# Refining a nanobody against a DUF2507 protein

The target is a DUF2507 domain-containing protein from Bacillaceae.

Target sequence: MTKEDKLESVEMAPVTENEPLIPAFGYEIIREFLLEDLLGKEGPQILYWAGKQLGRRFPLSSTEETITFFHDAGWGDLTLVKETKDELKWELTGELINRRFSINENTHFQLEAGFLAYQTEHQRKVVSESYEEQKKRANKVYFTVKTDNKDTI

Starting nanobody: QVQLVETGGGLVQPGGSLRLSCTASGFTSVRSEEHWVRQAPGKGLEWLSGIRIYFGKTFYADSVKGRFTISRDNAKNTLYLQMNSLQPDDTAVYFCAKVNRLYGKPPKVYWGQGTQVTVSS

Predicted starting complex, target first:
């Protein structure tokens, strides 16, 4: 007898009641103004590394979990558009992405790039690096994660 | 592939305490929930308690609130249920369950094999 047949009959309390929301402006203050002011010209490099460290704190086991994390973190709608032995290509879109483009001409997505590099390293167990490409007129960001299959970890 | 293993069941006298453990294997999303559910002899499943893994928010059925405490050690991937003031009607098989919530997909639930708790004189 499988437990799955009984799942529909189990009445769980509303464990997943809506989490508190914050205004997008609160996120944008930190991401587009405060961090830029604090980190200066080295900000993109620092945030790429910080993205890898954040990934270590939240290790994920699949592309589906990675997509879910981006959605839950308010980082945007992530879609996997290409996957090969040595490359993943991601597309990032969403209203918060549109807002970031409009708020800061010099915005960057290095935190997200570093996070993706770590998750690919973690999931495939090979050294990985991630490169962002902004398509501002199309309101999109691409991330290309390249793996070095000769350099395992 | 998520696997759950419960331990800590056994025989205890009325008024006694037990601590159940559930050790997860495999990876999980940060949105995962974990729950304790029991099945008394001849009865259906009864949800007891739940926890949000990374943020620690806990939930309890009214029938166990104040007597049972759910907790989790995230470093060990281990869920706990501390059961105090046990009575004969707490006798049941106790299961842990993990709910993965993936964006764009239905939630997926994984169950352990269960551990027997018997409260008897």

Residues are numbered sequentially along each chain, without an antibody numbering scheme. All structures and binding effects described here were computed, not measured.

The site spanned a largely hydrophobic stretch of the target from L7 to V15, the nearby E19, an aromatic patch at F58 and F69, and an acidic helix carrying E64, E65, T68, H71 and D72. In the starting model, nanobody E33, H35, L45, W47, F59 and W111 cradled the hydrophobic stretch, while V30 met the aromatic patch. Nanobody L102 and Y103 lay against the helix, and R31 and R52 formed salt bridges with target D72 and E19, respectively. This design was the first lead.

## 1. R52F, Y103L and V109Y

Predicted affinity fell with R52F in CDR2 plus Y103L and V109Y in CDR3. Phenylalanine cannot replace the salt bridge from R52 to target E19, which may have contributed. However, the candidate could not be placed reliably, so the cause remained open.

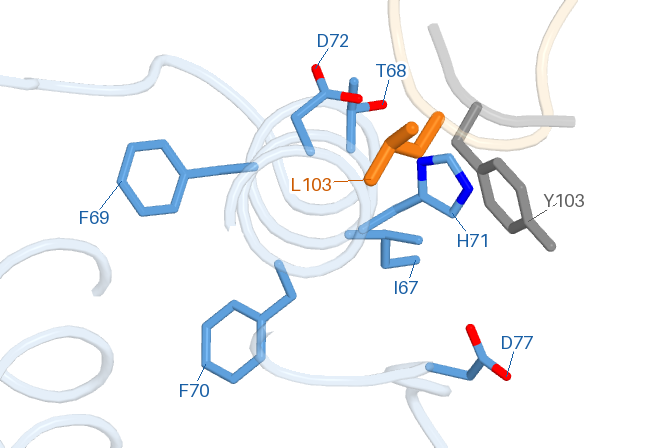
Y103L laid onto the earlier pose near target T68, H71 and D72, with the old side chain gray, the new one orange and target residues blue. Only one of the repeated predictions is pictured each time, with dashes for its possible hydrogen bonds; a bond that most other predictions lack is treated as absent in the text.

## 2. Y103L

On its own, Y103L left predicted affinity about the same. Leucine kept contact with target H71 but lost the packing and backbone hydrogen bond to T68. The nanobody shifted, bringing its F27 against T68, which perhaps compensated. The starting design remained the current lead.

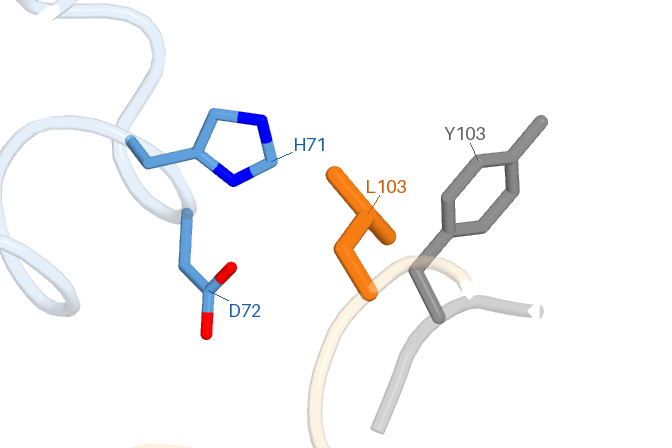
Y103L beside target H71 and D72, with the old binder laid onto the new pose.

## 3. F27T, R31N and H35M

The CDR1 changes F27T, R31N and H35M were predicted to diminish binding sharply. They removed the charge that paired with target D72, the ring resting on M12 and V15, and another ring near E65. No dependable pose emerged to show which loss mattered.

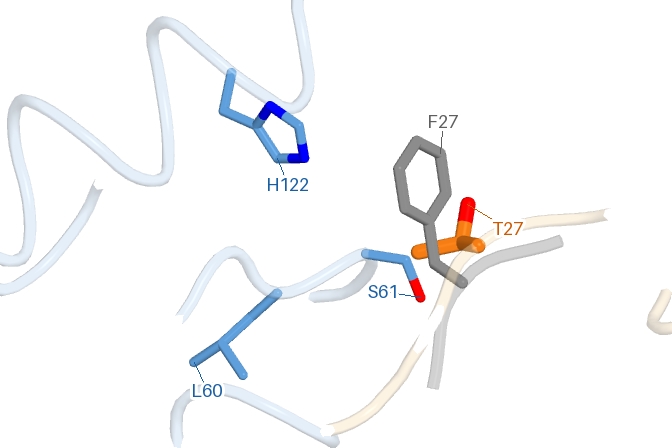
F27T laid onto the earlier pose near target L60, S61 and H122.

## 4. S29L, G50S and L102N

With one change in each CDR, S29L, G50S and L102N, the modelled interface deteriorated badly. Nanobody L102 had leaned on target E64 and E65, while S29 and G50 only grazed the target. Added bulk or lost hydrophobic contact could be responsible, but the new pose was too uncertain to tell.

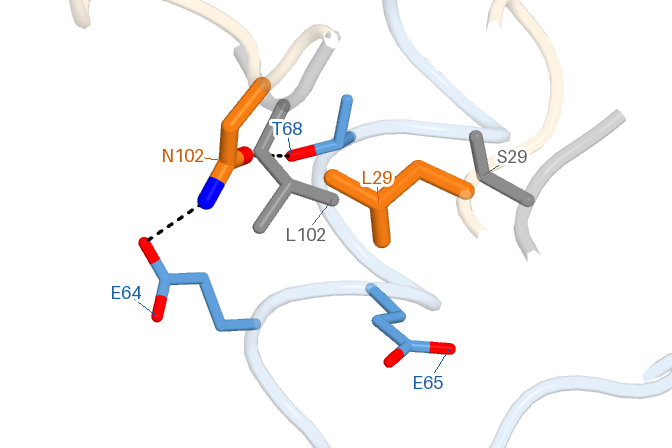
L102N and S29L with target E64, E65 and T68.

## 5. Y103H

Y103H in CDR3 made little difference to predicted binding. Histidine preserved the contacts with target T68 and H71, including the backbone hydrogen bond to T68, suggesting that a smaller ring could do the same job. The current lead stayed.

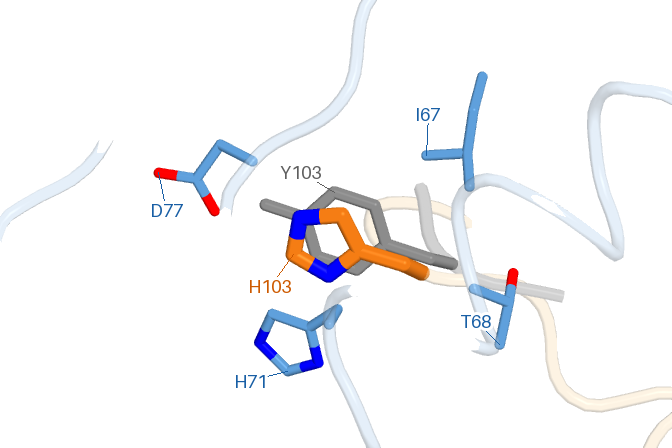
Y103H among target I67, T68, H71 and D77.

## 6. R101K, L102I and Y103I

Predicted affinity rose greatly with R101K, L102I and Y103I in CDR3. The loop's contacts moved along the target helix: position 102 went from E64 and E65 to T68, and position 103 went from T68 and H71 to D72, to which its backbone now hydrogen-bonded. K101 made only glancing contacts.

Elsewhere, nanobody F27 gained contact with target T68, W47 traded target A13 for P14, and R31 replaced R52 as the partner of target E19. The beta-branched isoleucines may have favored a better-fitting loop shape, although this candidate isolated no single change. It became the current lead, carrying all three forward.

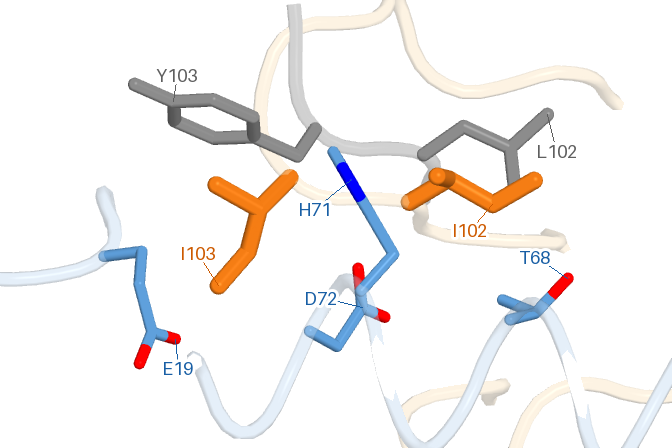
Y103I and L102I near target E19, T68, H71 and D72, with the old binder laid onto the new pose.

## 7. H35Y

The modelled interface held steady with H35Y in CDR1. Tyrosine covered target M12 and V15 as histidine had, while nanobody W47 exchanged target M12 for A13. The larger ring seemed to fit without adding anything, and it was not kept.

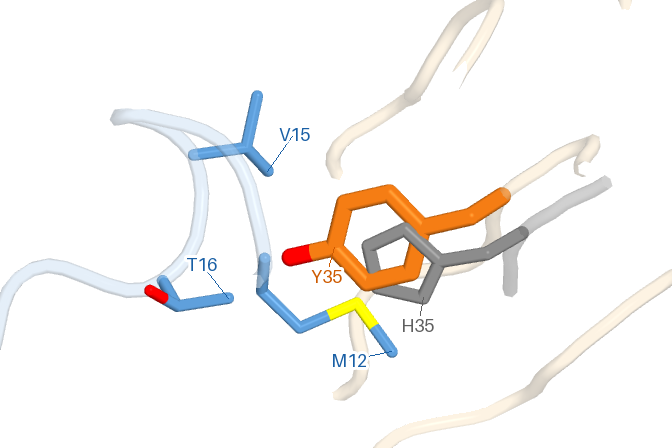
H35Y beside target M12, V15 and T16.

## 8. F27N, R52K and I102Q

Together, F27N in CDR1, R52K in CDR2 and I102Q in CDR3 were predicted to impair binding severely. F27 had spread across target E64, E65 and T68, whereas asparagine reached only E64, albeit with a hydrogen bond. Q102 still met target T68, and K52 merely brushed P14. Losing the broad aromatic contact is a plausible cause, though it was not tested alone.

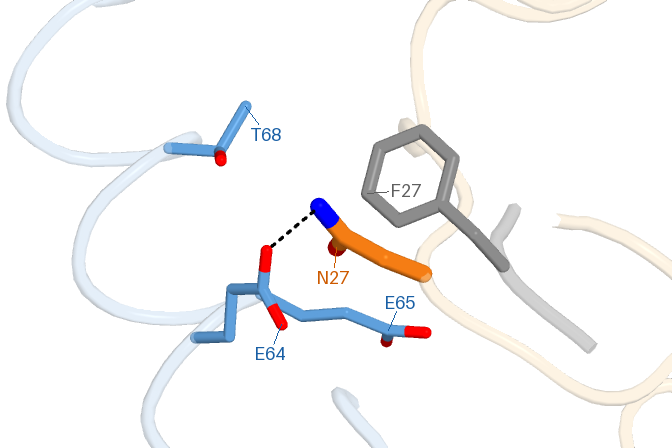
F27N with target E64, E65 and T68.

## 9. Y54F

Predicted affinity was essentially unchanged by Y54F in CDR2. Removing the hydroxyl cost a hydrogen bond to the backbone of target P59, but the ring stayed on target F58 and now also rested on P59. These effects may have cancelled, and the current lead kept its tyrosine.

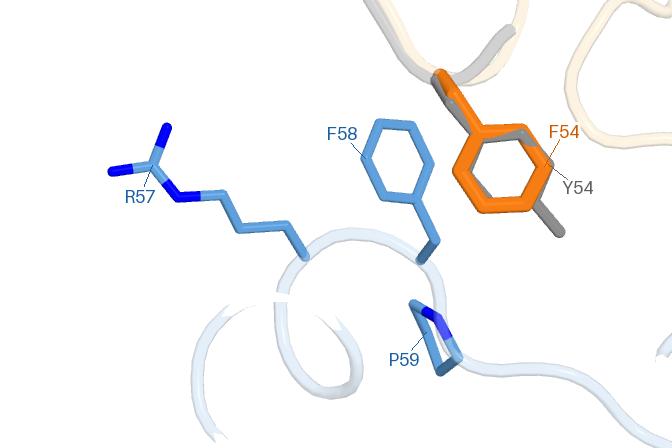
Y54F next to target R57, F58 and P59.

## 10. I103T

I103T in CDR3 was predicted to diminish binding. Threonine kept the backbone hydrogen bond to target D72 and added hydrogen bonds to H71 and D72, but lost isoleucine's packing against D72. Polar groups must shed water to pair up, so the new bonds may not have repaid that loss.

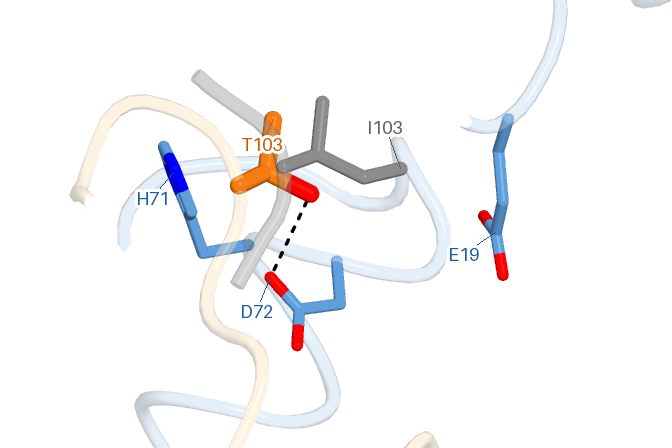
I103T with target E19, H71 and D72.

## 11. V30K, H35Y and Y54W

Predicted affinity fell steeply when V30K and H35Y in CDR1 joined Y54W in CDR2. No reliable complex was obtained. Since H35Y alone had been neutral, suspicion falls on the others: V30K put a charge where valine had met target F58 and F69, and Y54W enlarged a ring at the same patch.

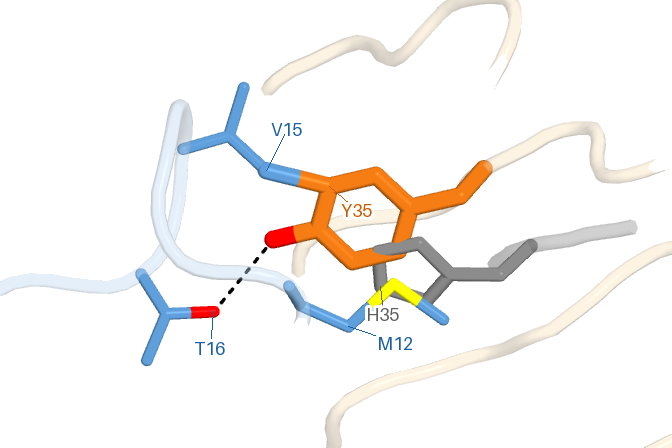
H35Y near target M12, V15 and T16.

## 12. K101T, I102Y and V109W

The CDR3 combination K101T, I102Y and V109W caused a large fall in predicted affinity. Of the original residues, only I102 had been in firm contact, against target T68. Tyrosine may have been too bulky there, but no trustworthy pose was available to check this.

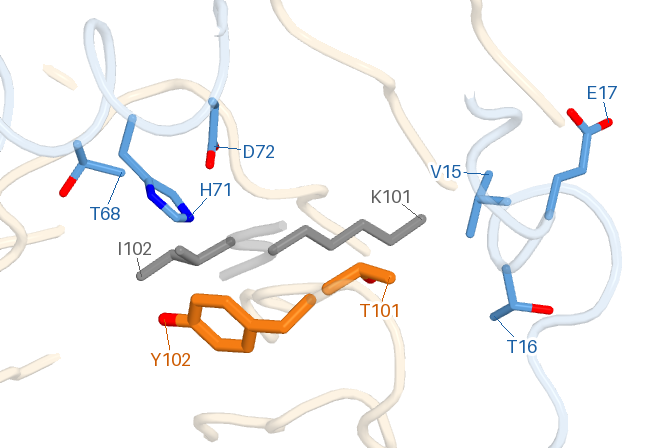
K101T and I102Y laid onto the earlier pose near target T16, E17, T68 and D72.

## 13. S29N

The modelled interface deteriorated with S29N in CDR1. Serine had only skimmed target T68, whereas asparagine pressed against it and hydrogen-bonded to D72. These local gains do not explain the outcome, though nanobody W47 also lost its contact with target P14.

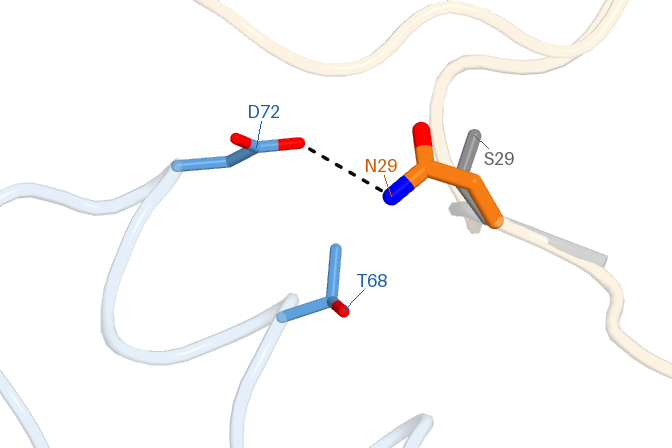
S29N beside target T68 and D72.

## 14. I102L

I102L, which restored the starting CDR3 residue, was predicted to impair binding. Isoleucine had sat firmly on target T68, while leucine only grazed T68 and D72, and nanobody W47 again lost target P14. Because the two side chains are isomers, shape appears to have mattered here, implying that I102 contributed to the gain in candidate 6.

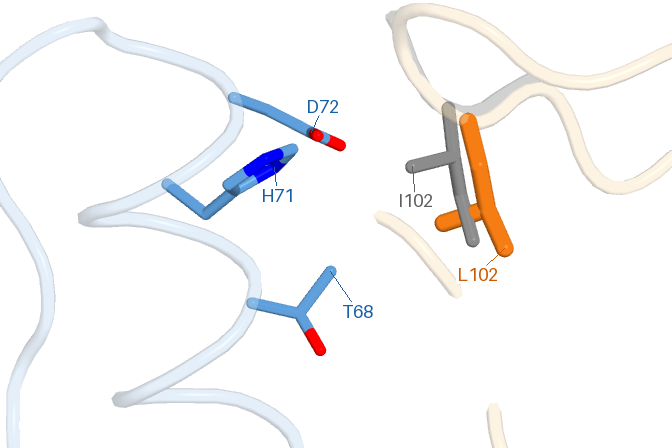
I102L with target T68, H71 and D72.

## 15. F55I, F59W and I102E

With F55I and F59W in CDR2 and I102E in CDR3, predicted affinity fell. Each position gave up a target contact: 55 lost F58, 59 lost P14 and 102 lost T68. The backbone hydrogen bond from I103 to target D72 also disappeared, perhaps because the acidic helix repelled the new glutamate. Gains elsewhere, including a salt bridge from R52 to target E19, did not compensate.

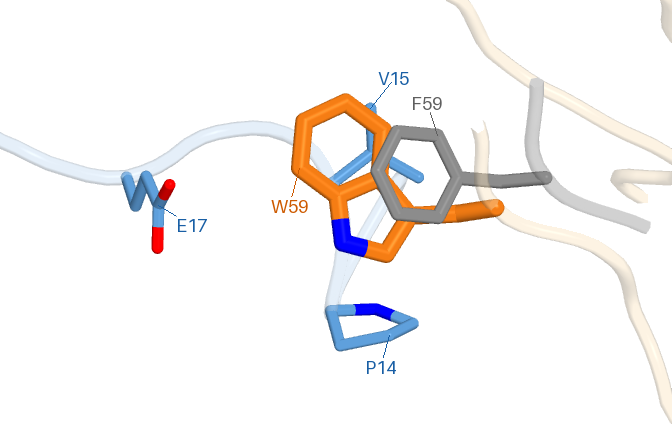
F59W near target P14, V15 and E17.

## 16. E33G, R52Y and V99Y

E33G, R52Y and V99Y, one in each CDR, were predicted to diminish binding greatly. Glycine removed a side chain that had rested on target V15, while the tyrosines put rings at positions with little or no target contact. The binding geometry was uncertain, leaving these effects unresolved.

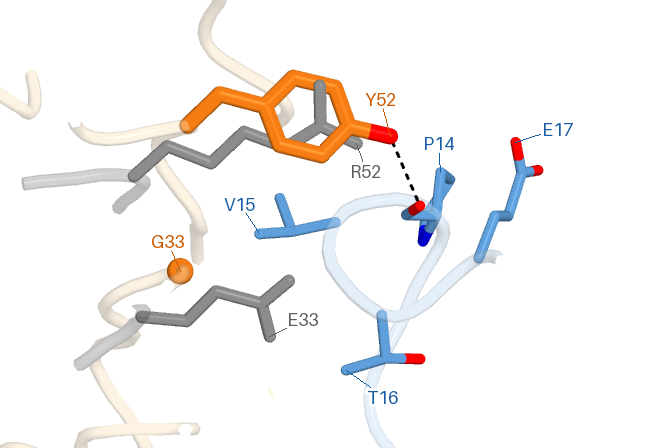
R52Y and E33G with target P14, V15, T16 and E17.

## 17. R31F

R31F in CDR1 was predicted to boost binding. Arginine had formed salt bridges with target E19 and D72, and phenylalanine lay against both instead. Nanobody R52 regained its salt bridge to E19, I103 reached target L21, and the G112 backbone hydrogen-bonded to target K3. The ring probably supplied useful packing while R52 took over the charge pairing. This candidate became the current lead.

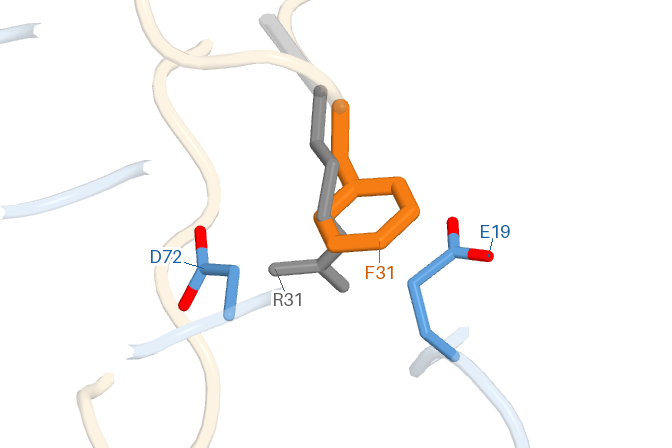
R31F beside target E19 and D72.

## 18. F27R, R52H and V109Y

The modelled interface deteriorated severely with F27R in CDR1, R52H in CDR2 and V109Y in CDR3. These replaced the ring spanning target E64, E65 and T68 and the arginine paired with E19; V109 had made no lasting contact. Either loss could have mattered, but the candidate could not be positioned with confidence.

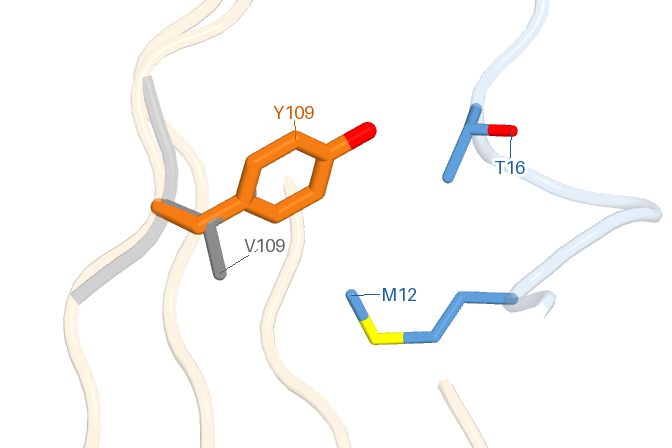
V109Y laid onto the earlier pose near target M12 and T16.

## The final design

Candidate 17 was the best overall, carrying R31F, R101K, L102I and Y103I. Its predicted binding was far better than that of the starting nanobody, and its interface was modelled with confidence.

Final sequence: QVQLVETGGGLVQPGGSLRLSCTASGFTSVFSEEHWVRQAPGKGLEWLSGIRIYFGKTFYADSVKGRFTISRDNAKNTLYLQMNSLQPDDTAVYFCAKVNKIIGKPPKVYWGQGTQVTVSS

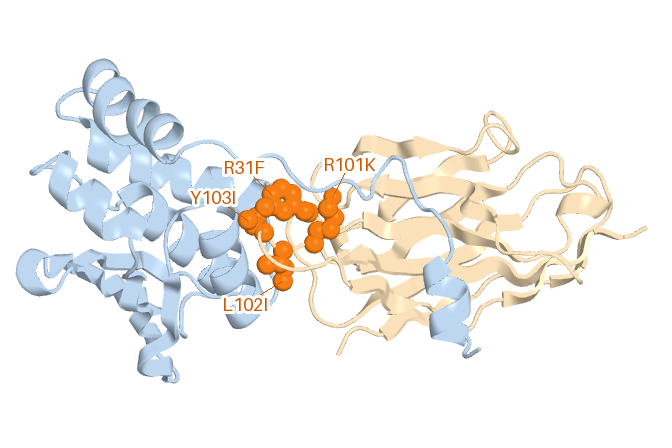
The whole final complex, with the target pale blue, the nanobody pale orange and the side chains that differ from the start as orange spheres.

## What this target wants from a binder

Along the target's acidic helix, the predictions favor well-shaped hydrophobic side chains: nanobody F27 across E64, E65 and T68, I102 on T68, and F31 and I103 against D72 and nearby E19. Isoleucine was preferred to leucine at 102 and to threonine at 103. In the final model, nanobody R52 and K101 supplied the charge pairing, both with target E19.

The target's aromatic patch was covered by nanobody V30, Y54 and F55, with phenylalanine serving about equally well at 54. Its hydrophobic stretch was held by nanobody E33, H35 and F59 and by framework residues L45, W47 and W111, with tyrosine tolerated at 35.

The predictions argue against trading packing for hydrogen bonds, and against asparagine at nanobody position 29. More tentatively, since these changes came only in combinations, they disfavor removing the ring at 27, adding charge at 30, and placing a polar, acidic or bulky residue at 102.